# Side-chain replacements in a nanobody against a thioredoxin-like protein

The target was a thioredoxin-like fold domain-containing protein from Paenibacillaceae, possibly a single domain of it. The site comprised several largely nonpolar loops and their adjoining helices.

Target sequence: MLIEVVTAGPGCSICEKALKAVSQVALEYPQIETQELHVVDQFERLQELGIFSAGAILINRKVEFTSLPSLSKLRERVQDLLNT

Starting nanobody sequence: EVQLVESGGGVVQPGGSLRLSCAASGSGYTVFFMAWYRQAPGKQRELVALITSDGAARSADSVKGRFTISRVNAKDTVYLQMNSLRPEDTALYYCYMEADVRGLAAEYWGQGTLVTVSS

Predicted starting complex, target first:
């Protein structure tokens, strides 16, 4: 499972909160890989996806959250996707 | 309250140049990134260029090498330098900002500035 977070560089508080939440869930499941989608480095992909929200979360290359979820909501979604 | 004010639009001949500017005003926000979008008649709005608060910048492939986004001295003012303008660049150009407002992400749009490239 791949979890990706849209980022906008240093000082993005929403990005930092999203990365922290994703890192916490990733510690619970060794099959989870995480990476950042920086708005400059992934410009074309983000344009195609229509995602312009810093801190947005993708799971298995699909947009799952466009605003910061609670840790429990993120964990529930990850568990649900792992059981499919 | 935060406002974005664009300027610099106008009518130019093909091959000409324009510089658009956008100033953010107000307080109580921290910029994540700023961008320029454009919308031609009958087309969807498209992202043209983006710059982060730390100065990382990218222009869309459709304008690469011709349009450059920049910032001045970490101010909430951005520019779009448009060179080698073509008739297909005719559009309403919008400034966009995403920022932290009281711990939440907020989006802001300018009113638009018209660019017409007439052959």
């Amino acid at each position: 499972m791949l979890i990706e977070v849209v980022t906008a560089g240093p000082g993005c508080s929403i990005c930092e909160k999203a990365l922290k939440a994703v890192s916490q869930v990733a510690l619970e499941y060794p099959q989870i890989e995480t990476q950042e989608l920086h708005v400059v480095d992934q410009f074309e992909r983000l344009q195609e996806l229509g995602i312009f929200s810093a801190g947005a979360i993708l799971i298995n290359r699909k947009v799952e959250f466009t605003s910061l979820p609670s840790l429990s909501k993120l964990r529930e979604r990850v568990q649900d996707l792992l059981n499919t | 309250e935060v406002q974005l004010v664009e300027s610099g639009g106008g009518v130019v001949q093909p091959g000409g140049s324009l510089r658009l500017s956008c100033a953010a005003s107000g307080s109580g926000y921290t910029v994540f990134f700023m961008a320029w979008y454009r919308q031609a008649p009958g087309k969807q709005r498209e992202l043209v260029a983006l710059i982060t608060s730390d100065g990382a910048a990218r222009s869309a492939d459709s304008v690469k090498g011709r349009f450059t986004i920049s910032r001045v001295n970490a101010k909430d003012t951005v520019y779009l330098q448009m060179n080698s303008l073509r008739p297909e660049d005719t559009a309403l150009y919008y400034c966009y900002m995403e920022a932290d407002v009281r711990g939440l992400a907020a989006e802001y749009w300018g009113q638009g500035t018209l660019v017409t490239v007439s052959s």

Residues were numbered sequentially along each chain, without an antibody numbering scheme. All structures were modelled, and every outcome was a prediction drawn from them rather than a measurement.

Initially, the binder's CDR1 and CDR3 loops lay against target residues around Cys12 and Phe52, while CDR2 and the framework covered target Val39, Val40 and Phe43. Each variant was built on the running best and compared with it. All replacements were in the binder.

## Asparagine in place of Glu98

Glu98, in CDR3, rested on target Ser53 and hydrogen-bonded to the backbone of Ala54. The complex bearing asparagine was predicted to be tighter than with the starting design, and the replacement was carried forward.

Asn98 kept those contacts and added a hydrogen bond to target Ser53, as did binder Glu107. A shorter, neutral amide probably suited this uncharged loop better than a carboxylate.

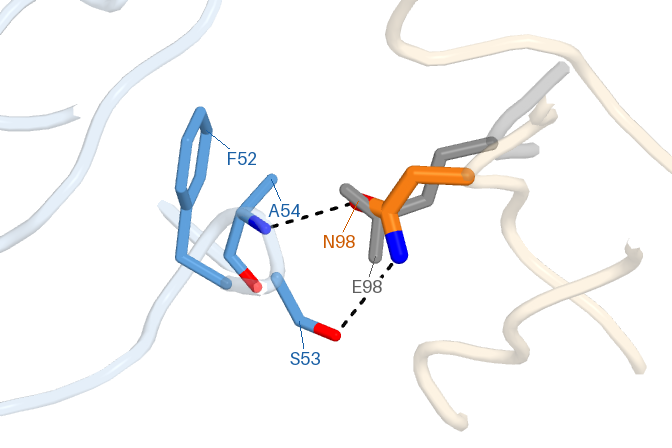
Asparagine (orange) in place of Glu98 (gray), with target Phe52, Ser53 and Ala54 (blue). Dashes in these pictures mark polar contacts in a single prediction; the discussion ignores those that don't recur across predictions.

## Glycine in place of Ala57 and methionine in place of Tyr96

Ala57 grazed target Val40, and Tyr96 hydrogen-bonded to the backbone of target Phe52. The pair was computed to be unfavorable for binding.

Gly57 still grazed Val40, but Met96 only brushed Phe52, and binder Asn98 and Glu107 lost their bonds to target Ser53. Removing the tyrosine hydroxyl was a plausible cause, although glycine may have contributed.

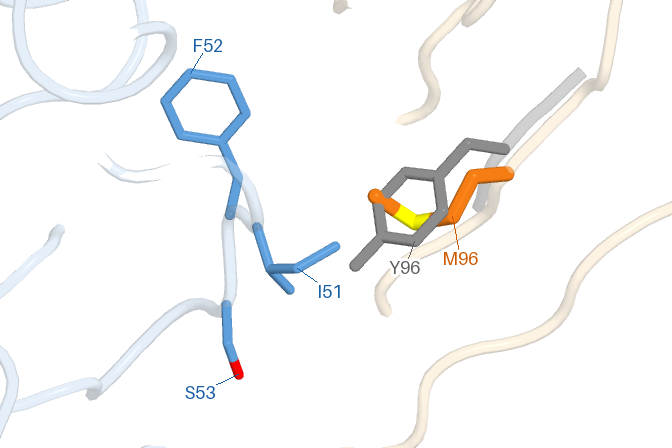
Methionine in place of Tyr96, with target Ile51, Phe52 and Ser53.

## Valine in place of Phe32, tyrosine in place of Thr52 and threonine in place of Ser59

Phe32 lay against target Cys12, Ile14 and Ala54, Thr52 against Ala8, and Ser59 marginally against Phe43. The variant's predicted affinity decreased sharply.

The model could not place this binder reliably, so no contacts were available to explain the result.

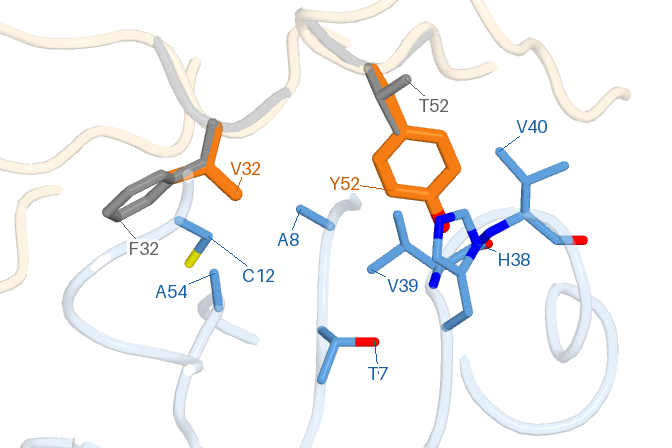
Tyrosine in place of Thr52 and valine in place of Phe32, overlaid on the earlier pose near target Ala8, Cys12, Val40 and Ala54.

## Phenylalanine in place of Leu50

Leu50, in CDR2, sat among target Val39, Phe43 and Phe52. Phenylalanine left the modelled hold on the target much looser.

The ring touched Val39, Val40 and Phe43 but no longer Phe52, and binder Phe33 and Thr52 each lost packing. The patch may have been too confined for an aromatic side chain.

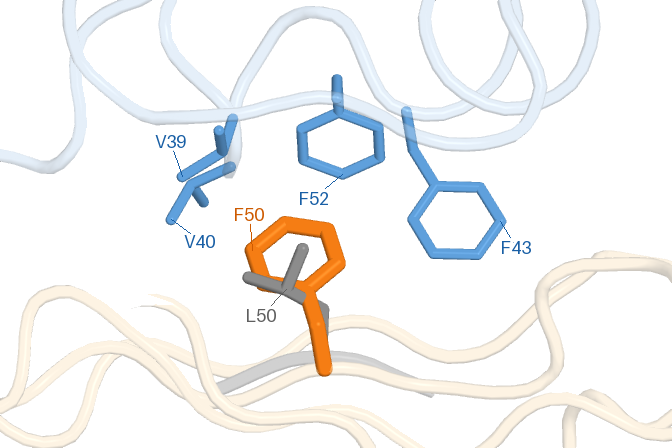
Phenylalanine in place of Leu50, with target Val39, Val40, Phe43 and Phe52.

## Phenylalanine in place of Leu50, asparagine in place of Gly103 and valine in place of Leu104

Leu50 occupied the same patch, while Gly103 and Leu104 skimmed target Ile14. The complex bearing all three replacements was predicted to be far looser than with the running best.

Phe50 shifted as before, and the new CDR3 residues remained peripheral. Phenylalanine alone could have accounted for the loss.

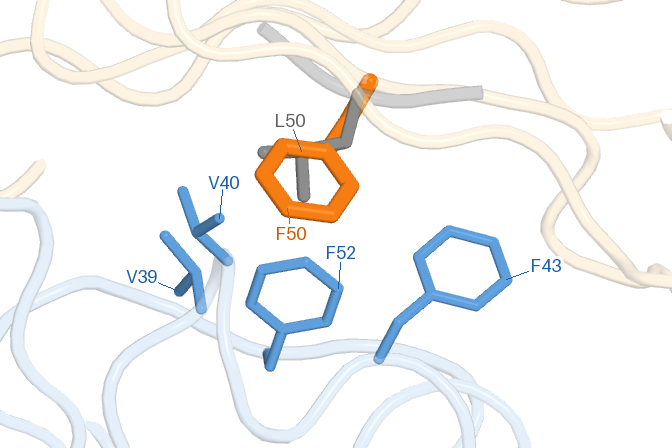
Phenylalanine in place of Leu50, with target Val39, Val40, Phe43 and Phe52.

## Valine in place of Asp54

Asp54 lightly touched target Ala8 and Pro10. Valine had essentially no computed effect on binding and was not retained.

Val54 made no stable contact, and binder Thr52 and Ala56 lost their packing, suggesting that this edge contributed little.

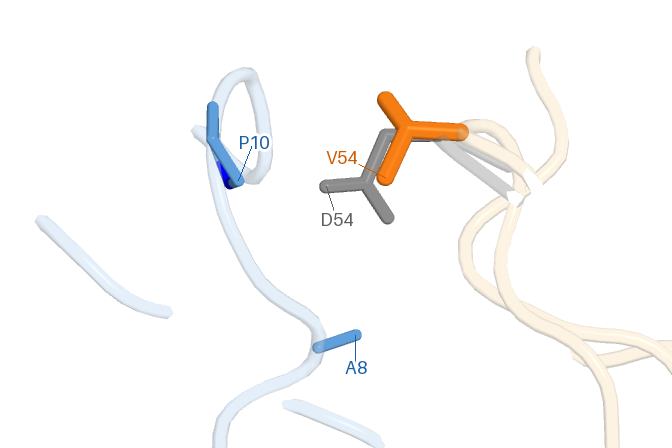
Valine in place of Asp54, with target Ala8 and Pro10.

## Isoleucine in place of Tyr96

Tyr96 hydrogen-bonded to the backbone of target Phe52. The isoleucine variant's predicted affinity decreased.

Ile96 had no persistent target contact, and binder Glu107 lost its bond to target Ser53. As with methionine, a nonpolar side chain apparently could not substitute for tyrosine's reach and hydroxyl.

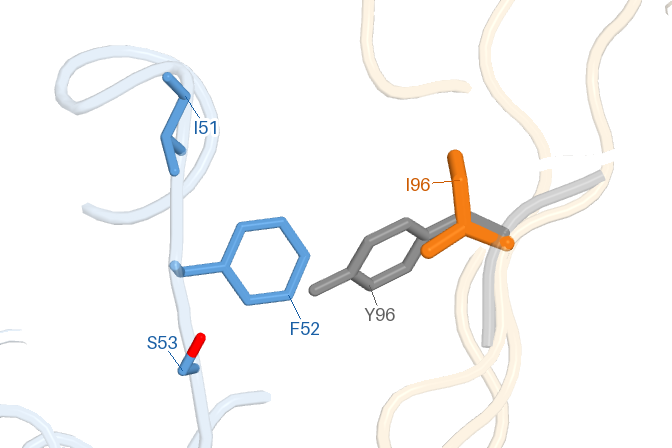
Isoleucine in place of Tyr96, with target Ile51, Phe52 and Ser53.

## Asparagine in place of Arg58 and glutamine in place of Glu107

Arg58 lay on target Phe43 and formed a salt bridge with Glu44, while Glu107 hydrogen-bonded to target Ser53. The two amides left the modelled hold tighter, and both were carried forward.

Asn58 gave up the salt bridge but bonded to the backbone of target Val40 and packed against Val40 and Phe43. Gln107 kept the Ser53 bond, and binder Tyr37 settled against target Gly50. Close neutral contacts may have outweighed the ion pair, though neither replacement was tested alone.

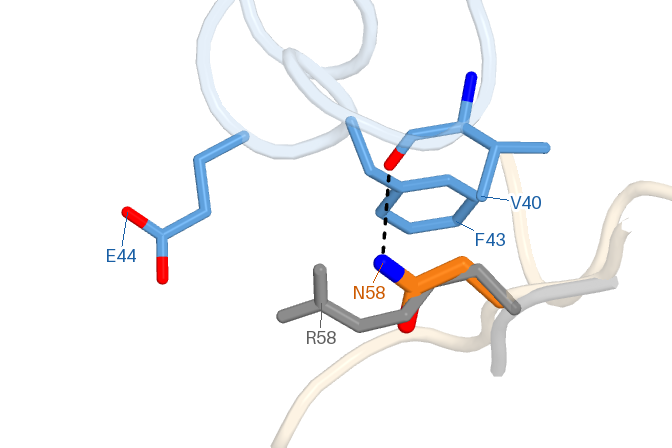
Asparagine in place of Arg58, with target Val40, Phe43 and Glu44.

## Aspartate in place of Phe32, glutamate in place of Asp100 and glycine in place of Ala105

Phe32 covered target Cys12, Ile14 and Ala54, Asp100 hydrogen-bonded to Ser13, and Ala105 skimmed Ile14, Ser53 and Ala54. The complex bearing these replacements was predicted to be tighter than with the running best, and all three were carried forward.

Glu100 bonded to both the side chain and backbone of target Ser13 and packed against Ser13 and Ile14. Asp32 retained only Cys12, Gly105 grazed Ile14, and binder Asn98 and Gln107 lost their bonds to target Ser53. Glutamate's longer reach toward the start of a helix, where negative charge is often favorable, offered one explanation, but its share was not isolated.

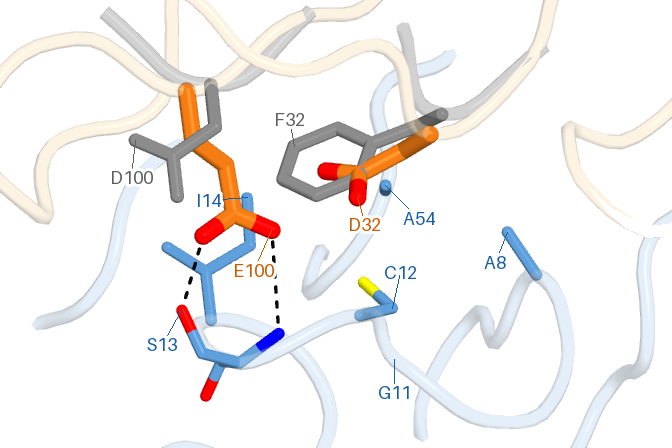
Aspartate in place of Phe32 and glutamate in place of Asp100, with target Cys12, Ser13, Ile14 and Ala54.

## Tryptophan in place of Asp54, glutamine in place of Tyr96 and leucine in place of Glu100

Asp54 brushed target Ala8 and Pro10, Tyr96 now engaged Ile51 as well as the Phe52 backbone, and Glu100 held Ser13 and Ile14. The combination was computed to be strongly unfavorable.

Trp54 packed against target Pro10 and Gly11, but Gln96 barely reached its former partners and Leu100 kept only Ile14. The lost hydrogen bonds probably outweighed the added packing.

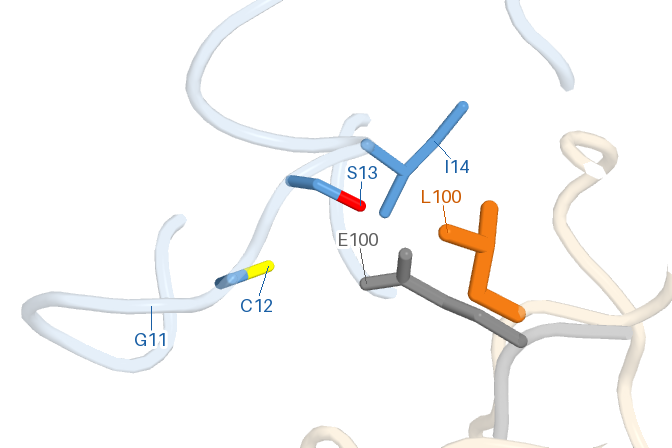
Leucine in place of Glu100, with target Gly11, Cys12, Ser13 and Ile14.

## Isoleucine in place of Phe33, phenylalanine in place of Glu100 and methionine in place of Gly105

Phe33 contacted target Val39, Phe52 and Ala54, Glu100 held Ser13 and Ile14, and Gly105 grazed Ile14. The variant's predicted affinity decreased greatly.

Ile33 traded target Ala54 for Ala8, Phe100 touched only Ile14, and Met105 made glancing contacts. Binder Tyr37 also lost its packing. Forfeiting the Ser13 bonds may again have mattered, though the causes were inseparable.

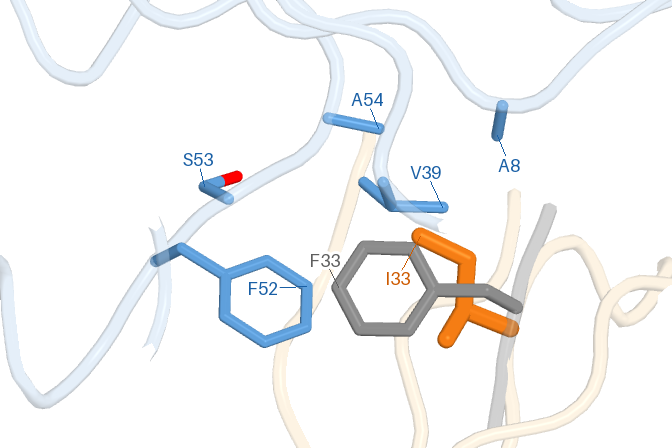
Isoleucine in place of Phe33, with target Ala8, Val39, Phe52 and Ala54.

## Methionine in place of Ala57, asparagine in place of Glu100 and tryptophan in place of Gly103

Ala57 skimmed target Val40, Glu100 held Ser13 and Ile14, and Gly103 bordered Ile14 and Lys17. These replacements left the modelled hold looser.

Asn100 kept a bond to the Ser13 side chain but lost the backbone bond and packing, while Met57 and Trp103 remained marginal. Asparagine may have been too short to match glutamate.

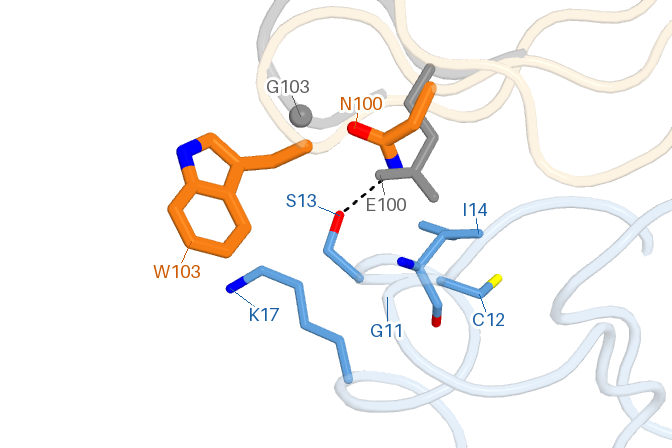
Asparagine in place of Glu100 and tryptophan in place of Gly103, with target Ser13, Ile14 and Lys17.

## Tyrosine in place of Phe33 and proline in place of Asp54

Phe33 lay against target Val39, Phe52 and Ala54, and Asp54 brushed Ala8 and Pro10. The complex bearing both replacements was predicted to be much looser than with the running best.

Tyr33 exchanged its packing for a hydrogen bond to the backbone of target Phe52, and binder Tyr37 and Leu47 lost contacts. Pro54 stayed peripheral, pointing tentatively to the tyrosine.

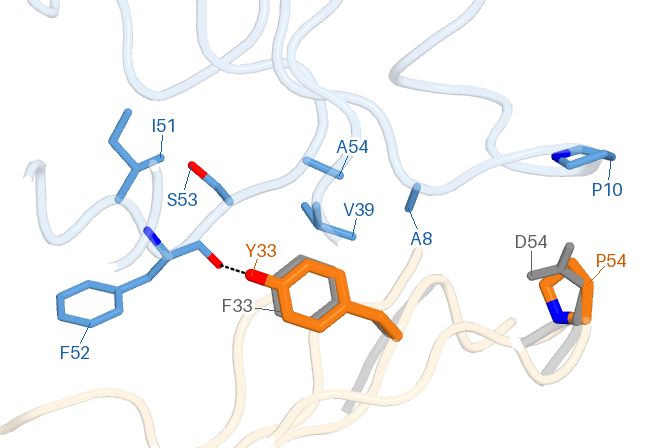
Tyrosine in place of Phe33 and proline in place of Asp54, with target Ala8, Pro10, Val39, Phe52 and Ala54.

## Tyrosine in place of Asp32 and leucine in place of Gly103

Asp32 rested on target Cys12, and Gly103 bordered Ile14 and Lys17. The pair was computed to be unfavorable.

Tyr32 added packing against target Ile14 and Ala54 and a bond to the Ile14 backbone, while Leu103 grazed Lys17. Binder Glu100, however, lost its bond to the target Ser13 backbone, so the ring may have crowded it.

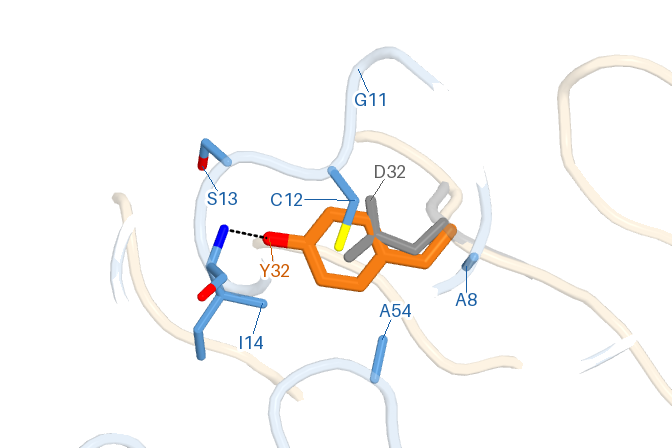
Tyrosine in place of Asp32, with target Cys12, Ser13, Ile14 and Ala54.

## Tyrosine in place of Phe33

Phe33 packed against target Val39, Phe52 and Ala54. With tyrosine alone, predicted affinity decreased steeply.

Tyr33 touched Phe52 and bonded to its backbone but lost Val39 and Ala54. An added hydroxyl was thus sufficient for a large loss, probably by pulling the ring from its nonpolar seat.

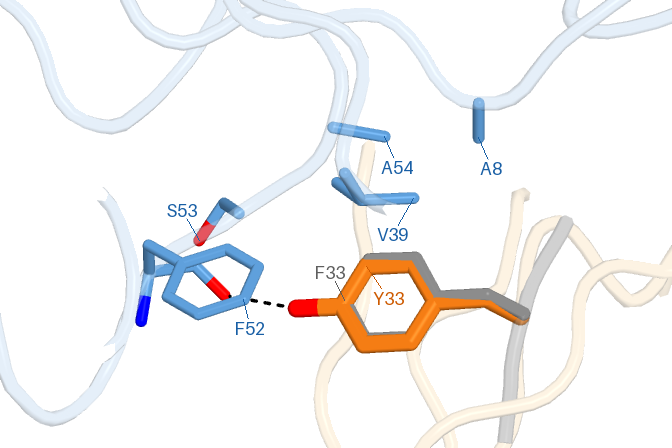
Tyrosine in place of Phe33, with target Val39, Phe52 and Ala54.

## Phenylalanine in place of Leu50

Leu50 still sat among target Val39, Phe43 and Phe52. On this background, phenylalanine left the modelled hold far looser.

Phe50 kept the same partners, while binder Tyr37 lost its packing against target Gly50 and binder Ala60 gained contact with target Phe43. These shifts hardly explained so large a loss, although crowding remained plausible.

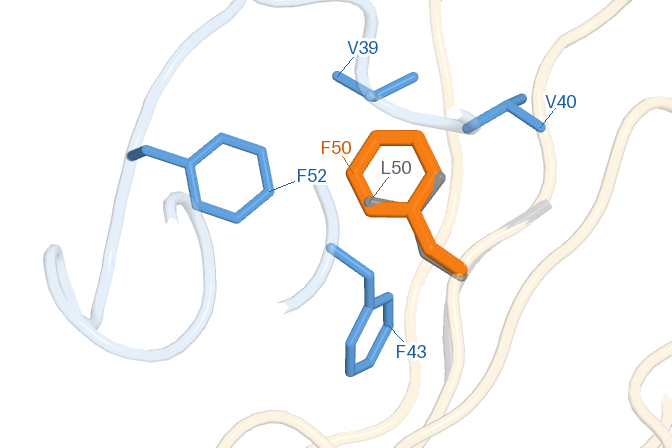
Phenylalanine in place of Leu50, with target Val39, Val40, Phe43 and Phe52.

## The best design and the preferences of the target

The best design carried Asp32, Asn58, Asn98, Glu100, Gly105 and Gln107. Its interface was modelled with confidence, and its predicted binding was far better than that of the starting nanobody.

Final sequence: EVQLVESGGGVVQPGGSLRLSCAASGSGYTVDFMAWYRQAPGKQRELVALITSDGAANSADSVKGRFTISRVNAKDTVYLQMNSLRPEDTALYYCYMNAEVRGLGAQYWGQGTLVTVSS

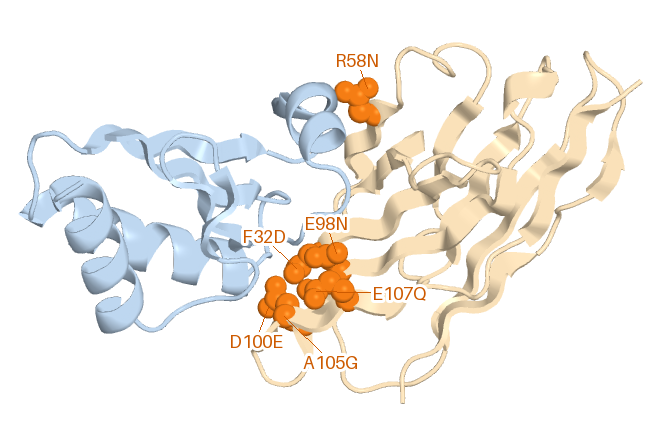
The final complex, with the target pale blue, the binder pale orange and side chains differing from the start as orange spheres.

The predictions favored a closely fitted nonpolar center, with binder Phe33 and Leu50, flanked by Leu47, covering target Val39, Phe43 and Phe52. Around it, they favored side chains that reached the target's backbone: binder Tyr96 to Phe52, Asn98 to Ala54, Asn58 to Val40 and Glu100 to Ser13. The support for Asn58 and Glu100, like that for Asp32, Gly105 and Gln107, came only from combined replacements.

The predictions disfavored an aromatic ring at binder position 50, a hydroxyl on the ring at 33 and removal of Tyr96. Variants with shorter or nonpolar residues in place of Glu100 also fared worse, and those adding bulk at the peripheral positions 54, 57, 103 and 105 showed no benefit. New contacts were not enough when established ones were lost.